The surface that this nanobody covered on RecO, a DNA repair protein from Bacillota, was a largely helical patch where exposed hydrophobic side chains lay among charged and polar ones. All structures and binding effects described here were computed, and would need experiments to confirm them.

The target sequence, possibly a single domain of the protein, was: MAELEFKRPYIEVTAMVIGVQPIGEYDRRVVLLTRERGKISAFARGARRPNSQLVAATDLFVFGTFRLYAGRDSYTLVEASVQNYFPWFRTHIEASLEGQYFCEVLEYCTRENNDEAQLLLLLYQTLRALESEKFPSRLVRSVFELKTVVIEGEMREPNPQKYLPAVMAALHHIERSKIAKLYSFSLDEPAQKELAELAGRCMEFAFERHTFRSLEILEVMEV

The starting nanobody was: QVQLQESGGGLVQPGGSLRLSCSASGSISGFFLLGWYRQALGKQRELVANIIGDDRKNYIDSVKGRFTISRDNAKNMVYLQMNSLKPEDTAVYFCNALEVLLTAGDEFPEYWGQGTQVTVSS

This is the structural model for those sequences.
């Protein structure tokens, strides 16, 4: 009698780690923002053991291809092929706080089984913009916030008479640009401040005044 | 787990000076934020000054030029030198420290002292 061969339900996703929670002494739960399956949560067995291949692969910001078991109610991480560890952020704590804020925003507004490929690309390019050091961190934050609101379909056009012409031009660039060309302009400090105020109001409206922990810390730094 | 203890408060006349000290029970060299807050009677606690990372210092407008925050990592101390004191500086002053632990599940451990009273009486 021939033995039936059953394939296990593996999936492969292109994703970034946007959340990490230690579980017990040796394990992690990670939140993946994926191109293929939206936001998913996965259990990473042994990810905190010294000799595990999953130790470095489950850190915040890690981008690559993840192989998962698709269980009834949860995913289990089996293997990762990392394309970018984003190691620069480990030695740049202020930039890491910005990156963590972006992860908190996207964890809040993304869903499983939704097409989140644009938000994944936005996050990747935003981390690259911070890493490049070509743009002030306040500008990167404002652009990310506004583009997220645009992608979510929650952008409401402000009164153009309340803002500098450069700020309105920046907003229209953000609304129209492909993500790959998003980070391609500069503003002077008064315009950066106005854009930041605009972005903050748009975020409050779009996300019902949700409180983001990393933003609270960033705001304390800006006395 | 780090414990913070303030000292150096007291009663002073307007125009006087005080130096507040904050002693930590462990190393402060890894803290991302070190700061001083104050709370006047019947008011909310407000930031006064902080140190971000190793050396960036911020002050609220009402104390700029009068107060100086500093740290001594070898002694695990944070200081607030307060000059040209005014009656509106009267408050309980609290030492604060915050860590950023990105590899430990994005924890932000925060520590507070018990407070020290500063009274500027005319």
């Amino acid at each position: 009698m021939a033995e039936l061969e059953f394939k296990r339900p593996y999936i492969e996703v292109t994703a970034m780690v946007i959340g990490v929670q230690p579980i017990g002494e040796y394990d992690r739960r990670v939140v993946l923002l994926t191109r293929e399956r939206g936001k998913i949560s996965a259990f990473a067995r042994g990810a905190r053991r010294p000799n595990s291949q999953l130790v470095a692969a489950t850190d915040l910001f890690v981008f690559g291809t993840f192989r998962l078991y698709a269980g009834r109610d949860s995913y289990t991480l089996v293997e990762a092929s990392v394309q970018n560890y984003f190691p620069w952020f480990r030695t740049h704590i202020e930039a890491s706080l910005e990156g963590q804020y972006f992860c908190e925003v996207l964890e809040y507004c993304t869903r499983e089984n939704n097409d989140e490929a644009q938000l994944l690309l936005l996050l990747y390019q935003t981390l690259r913009a911070l890493e490049s050091e070509k743009f002030p961190s306040r500008l990167v934050r404002s652009v990310f916030e506004l583009k997220t609101v645009v992608i979510e379909g929650e952008m409401r056009e402000p009164n153009p008479q309340k803002y500098l012409p450069a700020v309105m031009a920046a907003l229209h660039h953000i609304e129209r640009s492909k993500i790959a060309k998003l980070y391609s302009f500069s503003l002077d400090e008064p315009a950066q401040k106005e854009l930041a105020e605009l972005a903050g109001r748009c975020m409050e409206f779009a996300f019902e005044r949700h409180t983001f922990r990393s933003l609270e810390i960033l705001e304390v730094m800006e006395v | 787990q780090v414990q913070l203890q303030e000292s150096g408060g007291g009663l002073v006349q307007p125009g006087g000076s005080l130096r507040l000290s904050c002693s930590a029970s462990g190393s402060i060299s890894g803290f991302f934020l070190l700061g001083w807050y104050r709370q006047a009677l019947g008011k909310q606690r407000e930031l006064v000054a902080n140190i971000i990372g190793d050396d960036r210092k911020n002050y609220i407008d009402s104390v700029k030029g009068r107060f100086t925050i500093s740290r001594d990592n070898a002694k695990n101390m944070v200081y607030l030198q307060m000059n040209s004191l005014k009656p509106e500086d009267t408050a309980v002053y609290f030492c604060n420290a915050l860590e950023v632990l990105l590899t430990a599940g994005d924890e932000f451990p925060e520590y507070w002292g018990q407070g020290t009273q500063v009274t500027v009486s005319s």

Residues were numbered sequentially along each chain, not by an antibody scheme. At the outset, the binder's Phe32 in CDR1 lay against target Ile93, Glu94, Leu97 and Met221. CDR2 met the target at Glu94, Val220 and Met221, while CDR3 covered target Ile93, Leu97, Gln100, Arg213 and Ile217. Each candidate was made from the current lead, the best design up to that point, and compared with it.

The first candidate carried Gly105Thr in CDR3, where the glycine had only grazed target Val20. Judged against the starting design, its predicted hold on the target was firmer, and it became the current lead. Thr105 rested against target Gly19 and Leu60 and hydrogen-bonded to the backbone of target Val20, including through its own main chain. Elsewhere, binder Ala104 met target Pro22 and binder Ile52 reached target Glu94, although binder Asp106 came close to the like charge of target Glu107. Threonine probably helped by making the loop less flexible and giving it a side chain to settle against the target's strand.

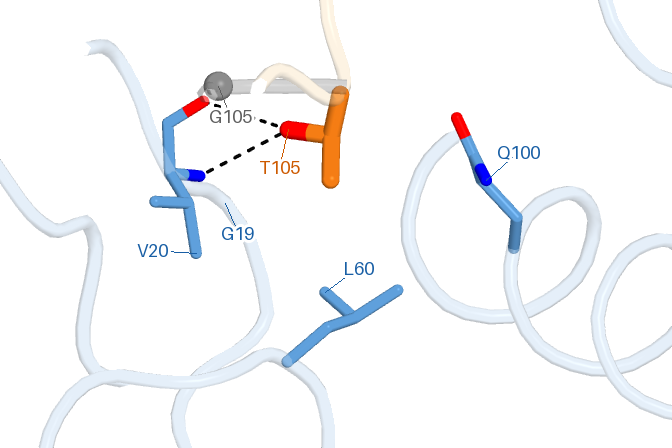
Gly105Thr is shown with the old binder laid onto the new pose, the old residue in gray, the new one in orange and target Gly19, Val20, Leu60 and Gln100 in blue. Only one of the repeated predictions is pictured each time, with dashes for its possible hydrogen bonds; a bond that most other predictions lack is treated as absent in the text.

The next candidate combined Ile52Leu and Arg56Glu in CDR2. Ile52 had leaned on target Glu94 and Met221, and Arg56 had formed a salt bridge with that same glutamate. With these edits made, binding was predicted to be severely compromised, and both were dropped. The variant could not be placed reliably on the target, so there were no new contacts to read. Turning a salt bridge into a pair of repelling acids was a plausible cause, but the leucine's share could not be separated.

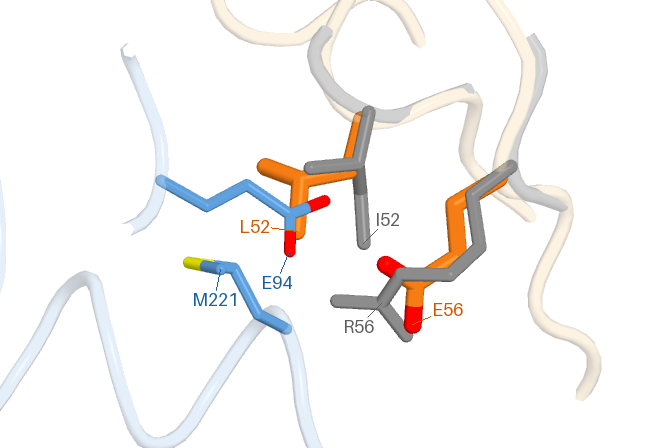
Ile52Leu and Arg56Glu are shown near target Glu94 and Met221, with the variant laid onto the earlier design's pose.

Phe108Tyr added a hydroxyl to a CDR3 ring that sat among target Leu97, Gln100, Arg213, Ser214 and Ile217. When it was applied, modelled binding strengthened greatly, and this candidate became the current lead. The tyrosine kept all of that packing and added hydrogen bonds to target Gln100 and Ser214, while the backbone of binder Leu101 also bonded to target Gln100. The site apparently suited a ring with a polar tip, which could cover the hydrophobic surface and also satisfy the polar groups beside it.

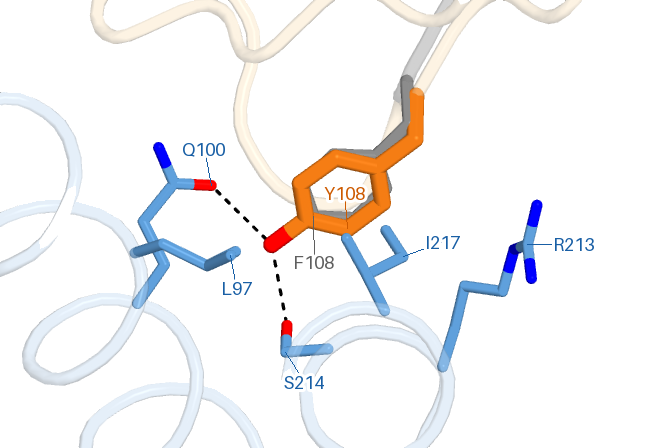
Phe108Tyr is shown among target Leu97, Gln100, Arg213, Ser214 and Ile217.

Phe32Tyr made the same chemical change in CDR1, where the phenylalanine touched target Ile93, Glu94, Leu97 and Met221. With it introduced, predicted affinity fell, so the phenylalanine stayed. Tyr32 lost target Leu97 but kept its other neighbours. Binder Ile52 also left target Glu94, while binder Leu33 gained contact with target Met221. This hydroxyl found no hydrogen-bond partner on the target and may have nudged the ring out of its hydrophobic seat.

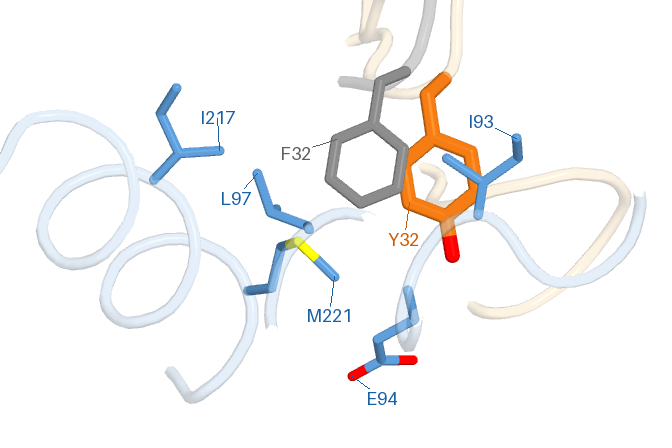
Phe32Tyr is shown with target Ile93, Glu94, Leu97, Ile217 and Met221.

Leu102Ile moved the branch point of a CDR3 side chain that lay against target Arg90. The edit was a predicted loss for binding and was not kept. Isoleucine lay against the same arginine, so the contacts did not explain the difference.

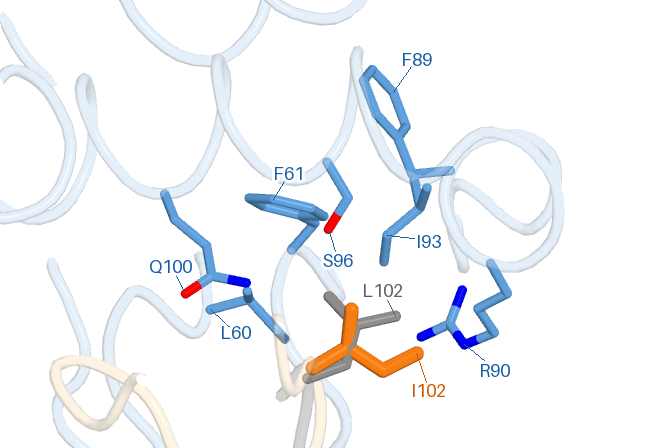
Leu102Ile is shown with nearby target residues, including Phe89, Arg90 and Ile93.

Glu99Lys and Asp106Asn came together in CDR3. Glu99 had no lasting contact with the target, whereas Asp106 sat near the negative charges of target Glu104 and Glu107. Compared with the current lead, this candidate had a firmer computed hold, and both edits were carried forward. Asn106 packed against target Glu104 without the charge conflict, and Lys99 still had no steady partner. Relief of repulsion was the likeliest reason, but both edits made the loop less negative and neither was tested alone.

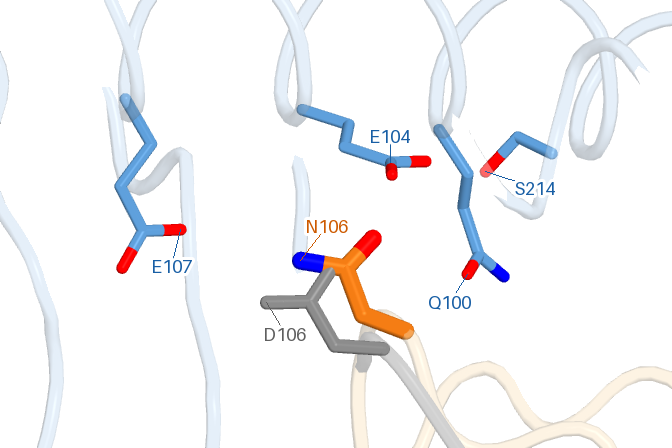
Asp106Asn is shown beside target Gln100, Glu104, Glu107 and Ser214.

Another candidate paired Leu33Ile in CDR1 with Leu101Pro in CDR3. Leu33 had lightly brushed target Ile217, Val220 and Met221, and Leu101 had hydrogen-bonded through its backbone to target Gln100. With both edits made, binding was expected to suffer badly, and the current lead stood. Pro101 lost that bond and only skimmed target Ile93 and Gln100. Ile33 pressed on target Met221, while binder Phe32 came away from target Ile93, Glu94 and Met221. New contacts, from binder Phe31 and Leu102 to target Ile93 and from binder Arg56 to the backbone of target Met221, evidently did not compensate. Proline restricts the backbone and lacks an amide hydrogen, so either the altered CDR3 or the displaced Phe32 could have been responsible.

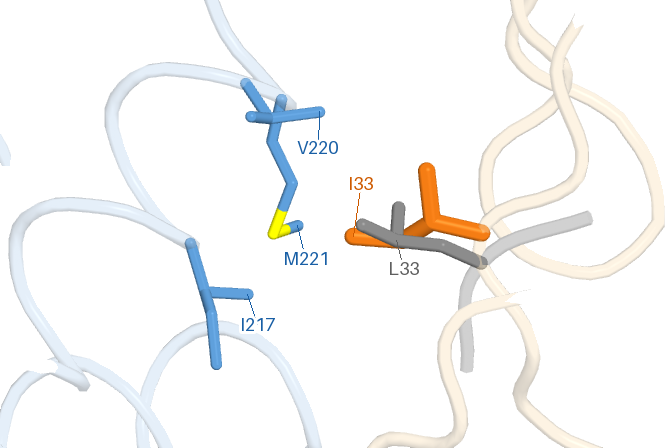
Leu33Ile is shown with target Ile217, Val220 and Met221.

Phe32Leu replaced the CDR1 ring that spanned target Ile93, Glu94, Leu97 and Met221 with a smaller aliphatic group. When it was applied, the predicted grip on the target weakened, and the edit was set aside. Like tyrosine, leucine missed target Leu97 while keeping the rest. Binder Tyr108 also lost its hydrogen bond to target Ser214, and binder Glu110 its salt bridge with target Arg213. Hydrophobicity alone seemed insufficient here without phenylalanine's particular size and shape.

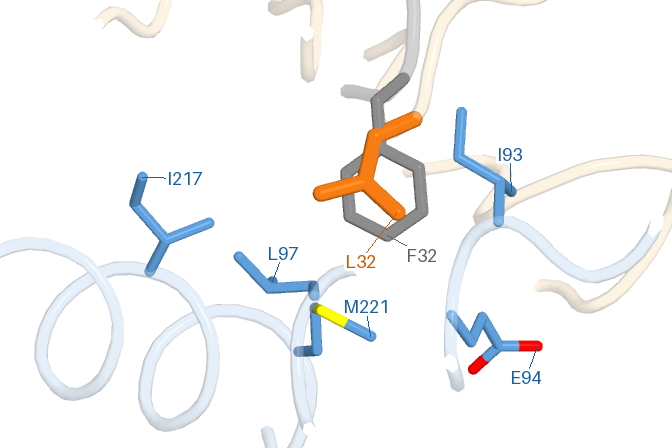
Phe32Leu is shown among target Ile93, Glu94, Leu97, Ile217 and Met221.

Asn50Met altered a CDR2 residue that by then made only glancing contact with target Val220. With it introduced, computed affinity held roughly steady, and the current lead was retained. Met50 settled against that valine, and binder Leu33 against target Met221. The added packing brought no clear benefit, perhaps because ordering a flexible methionine offset it.

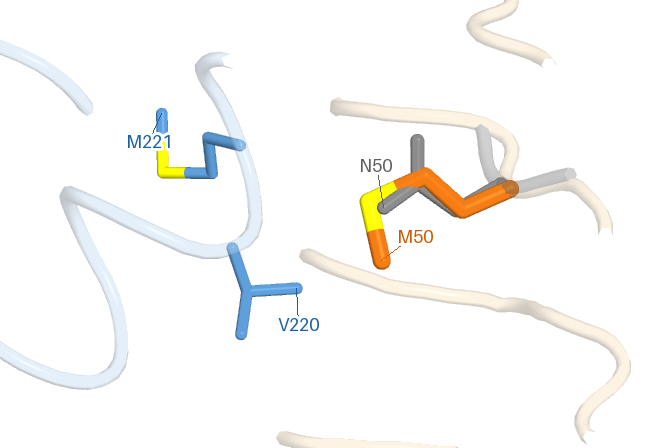
Asn50Met is shown next to target Val220 and Met221.

Arg56Asn in CDR2 was then combined with Thr105Val in CDR3. Arg56 had paired with target Glu94, and Thr105 had touched target Gly19 and Leu60 while bonding to the backbone of target Val20. The pair was a large predicted loss for binding, and neither edit was kept. No dependable pose emerged. Asparagine lacks arginine's charge and reach, and valine has a methyl in place of threonine's hydroxyl, so polar attachments may have been lost in both loops.

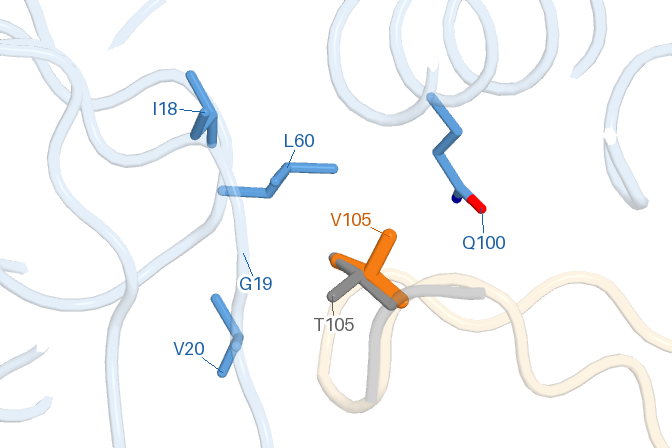
Thr105Val is shown with target Ile18, Gly19, Val20, Leu60 and Gln100.

Arg56Ser changed only the CDR2 partner of target Glu94. Judged against the current lead, this variant's modelled hold was far looser, and the arginine remained. Serine made no persistent contact with the target, although binder Leu102 gained one with target Ile93. This single edit pointed to the salt bridge as a major support, consistent with both earlier candidates that had replaced Arg56.

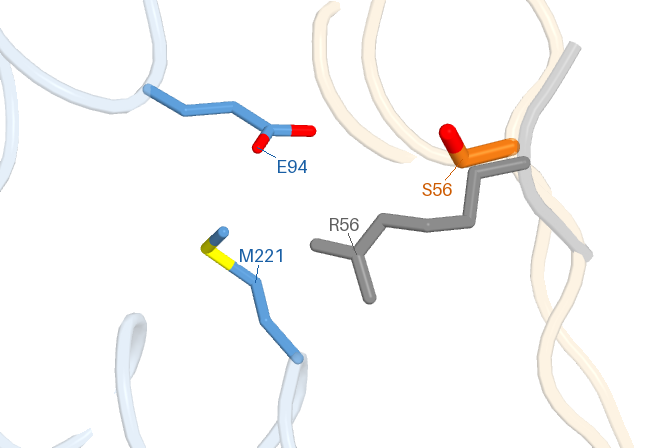
Arg56Ser is shown near target Glu94 and Met221.

Leu33Ile was next made alone, at the CDR1 position that had skirted target Ile217, Val220 and Met221. Binding was predicted to be compromised, and the edit was not adopted. Again Ile33 lay against target Met221 and binder Phe32 lost target Ile93, Glu94 and Met221, while binder Phe31 moved onto target Arg90, Thr91 and Ile93. The repeat suggested that branching close to the backbone at position 33 rearranged CDR1 and unseated Phe32. The larger drop in the earlier pairing implied that Leu101Pro had added a cost of its own.

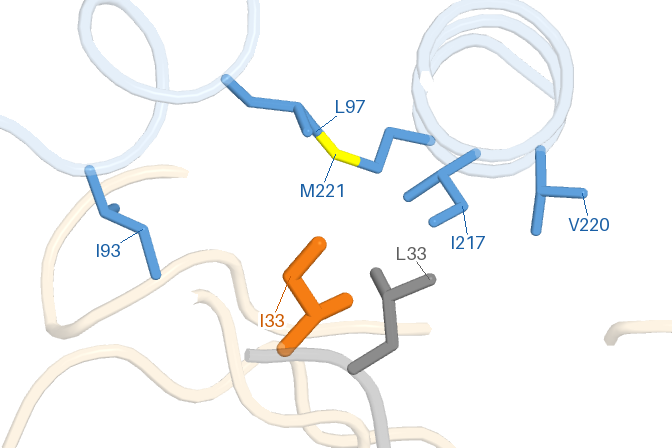
Leu33Ile is shown with target Ile93, Leu97, Ile217, Val220 and Met221.

Leu102Pro returned to the CDR3 residue resting on target Arg90. When it was applied, predicted binding persisted about unchanged, and the current lead stayed. Pro102 touched target Ile93 instead, and binder Val100 gained target Leu97. Meanwhile binder Ala104 left target Pro22, binder Thr105 lost its main-chain pairing with target Val20, and binder Tyr108 lost its bond to target Ser214. The new packing may have balanced these losses, which suggested that none of those particular contacts was indispensable.

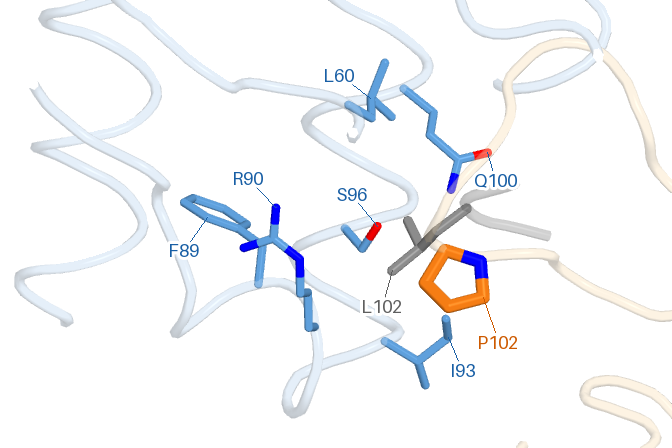
Leu102Pro is shown with target Leu60, Phe89, Arg90, Ile93, Ser96 and Gln100.

Phe32Val in CDR1 was paired with Tyr59Phe in CDR2. Phe32 had covered target Ile93, Glu94, Leu97 and Met221, whereas Tyr59 had scarcely reached target Val223. With both introduced, predicted affinity fell sharply, and neither was kept. Val32 retained only target Ile93 and Met221, and Phe59 had no stable contact. Binder Asn58 lost its bond to the backbone of target Met221 and binder Asn106 left target Glu104, despite extra packing by binder Leu33, Val100 and Thr105. An undersized valine fitted the earlier results, since every replacement for Phe32 lost target Leu97, but a contribution from Tyr59Phe could not be excluded.

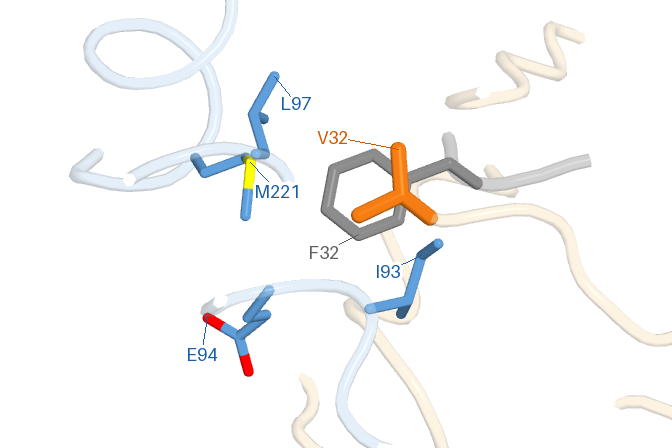
Phe32Val is shown with target Ile93, Glu94, Leu97 and Met221.

The best design overall carried Glu99Lys, Gly105Thr, Asp106Asn and Phe108Tyr, all in CDR3, and was predicted to bind far better than the starting nanobody, with a confidently modelled interface.

Its sequence was: QVQLQESGGGLVQPGGSLRLSCSASGSISGFFLLGWYRQALGKQRELVANIIGDDRKNYIDSVKGRFTISRDNAKNMVYLQMNSLKPEDTAVYFCNALKVLLTATNEYPEYWGQGTQVTVSS

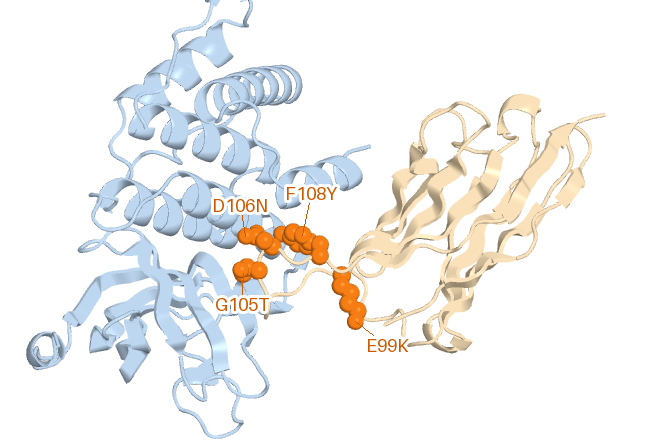
The whole final complex is shown with the target in pale blue, the binder in pale orange and the side chains that differ from the start as orange spheres.

Taken together, the predictions favored a binder that covered the target's hydrophobic Ile93, Leu97, Ile217 and Met221 and matched the polar groups around them. On the binder, that meant phenylalanine at 32 to reach target Leu97, a long positive arginine at 56 for target Glu94, threonine at 105 against the strand at target Val20, and tyrosine at 108 to pack while bonding to target Gln100 and Ser214. They also favored a less acidic CDR3 near target Glu104 and Glu107, obtained with neutral Asn106 and Lys99 together. Methionine at binder position 50 and proline at 102 were tolerated without gain. The predictions argued against replacing binder Arg56, shrinking Phe32 or giving it a hydroxyl, placing isoleucine at 33 or 102, and probably placing proline at 101.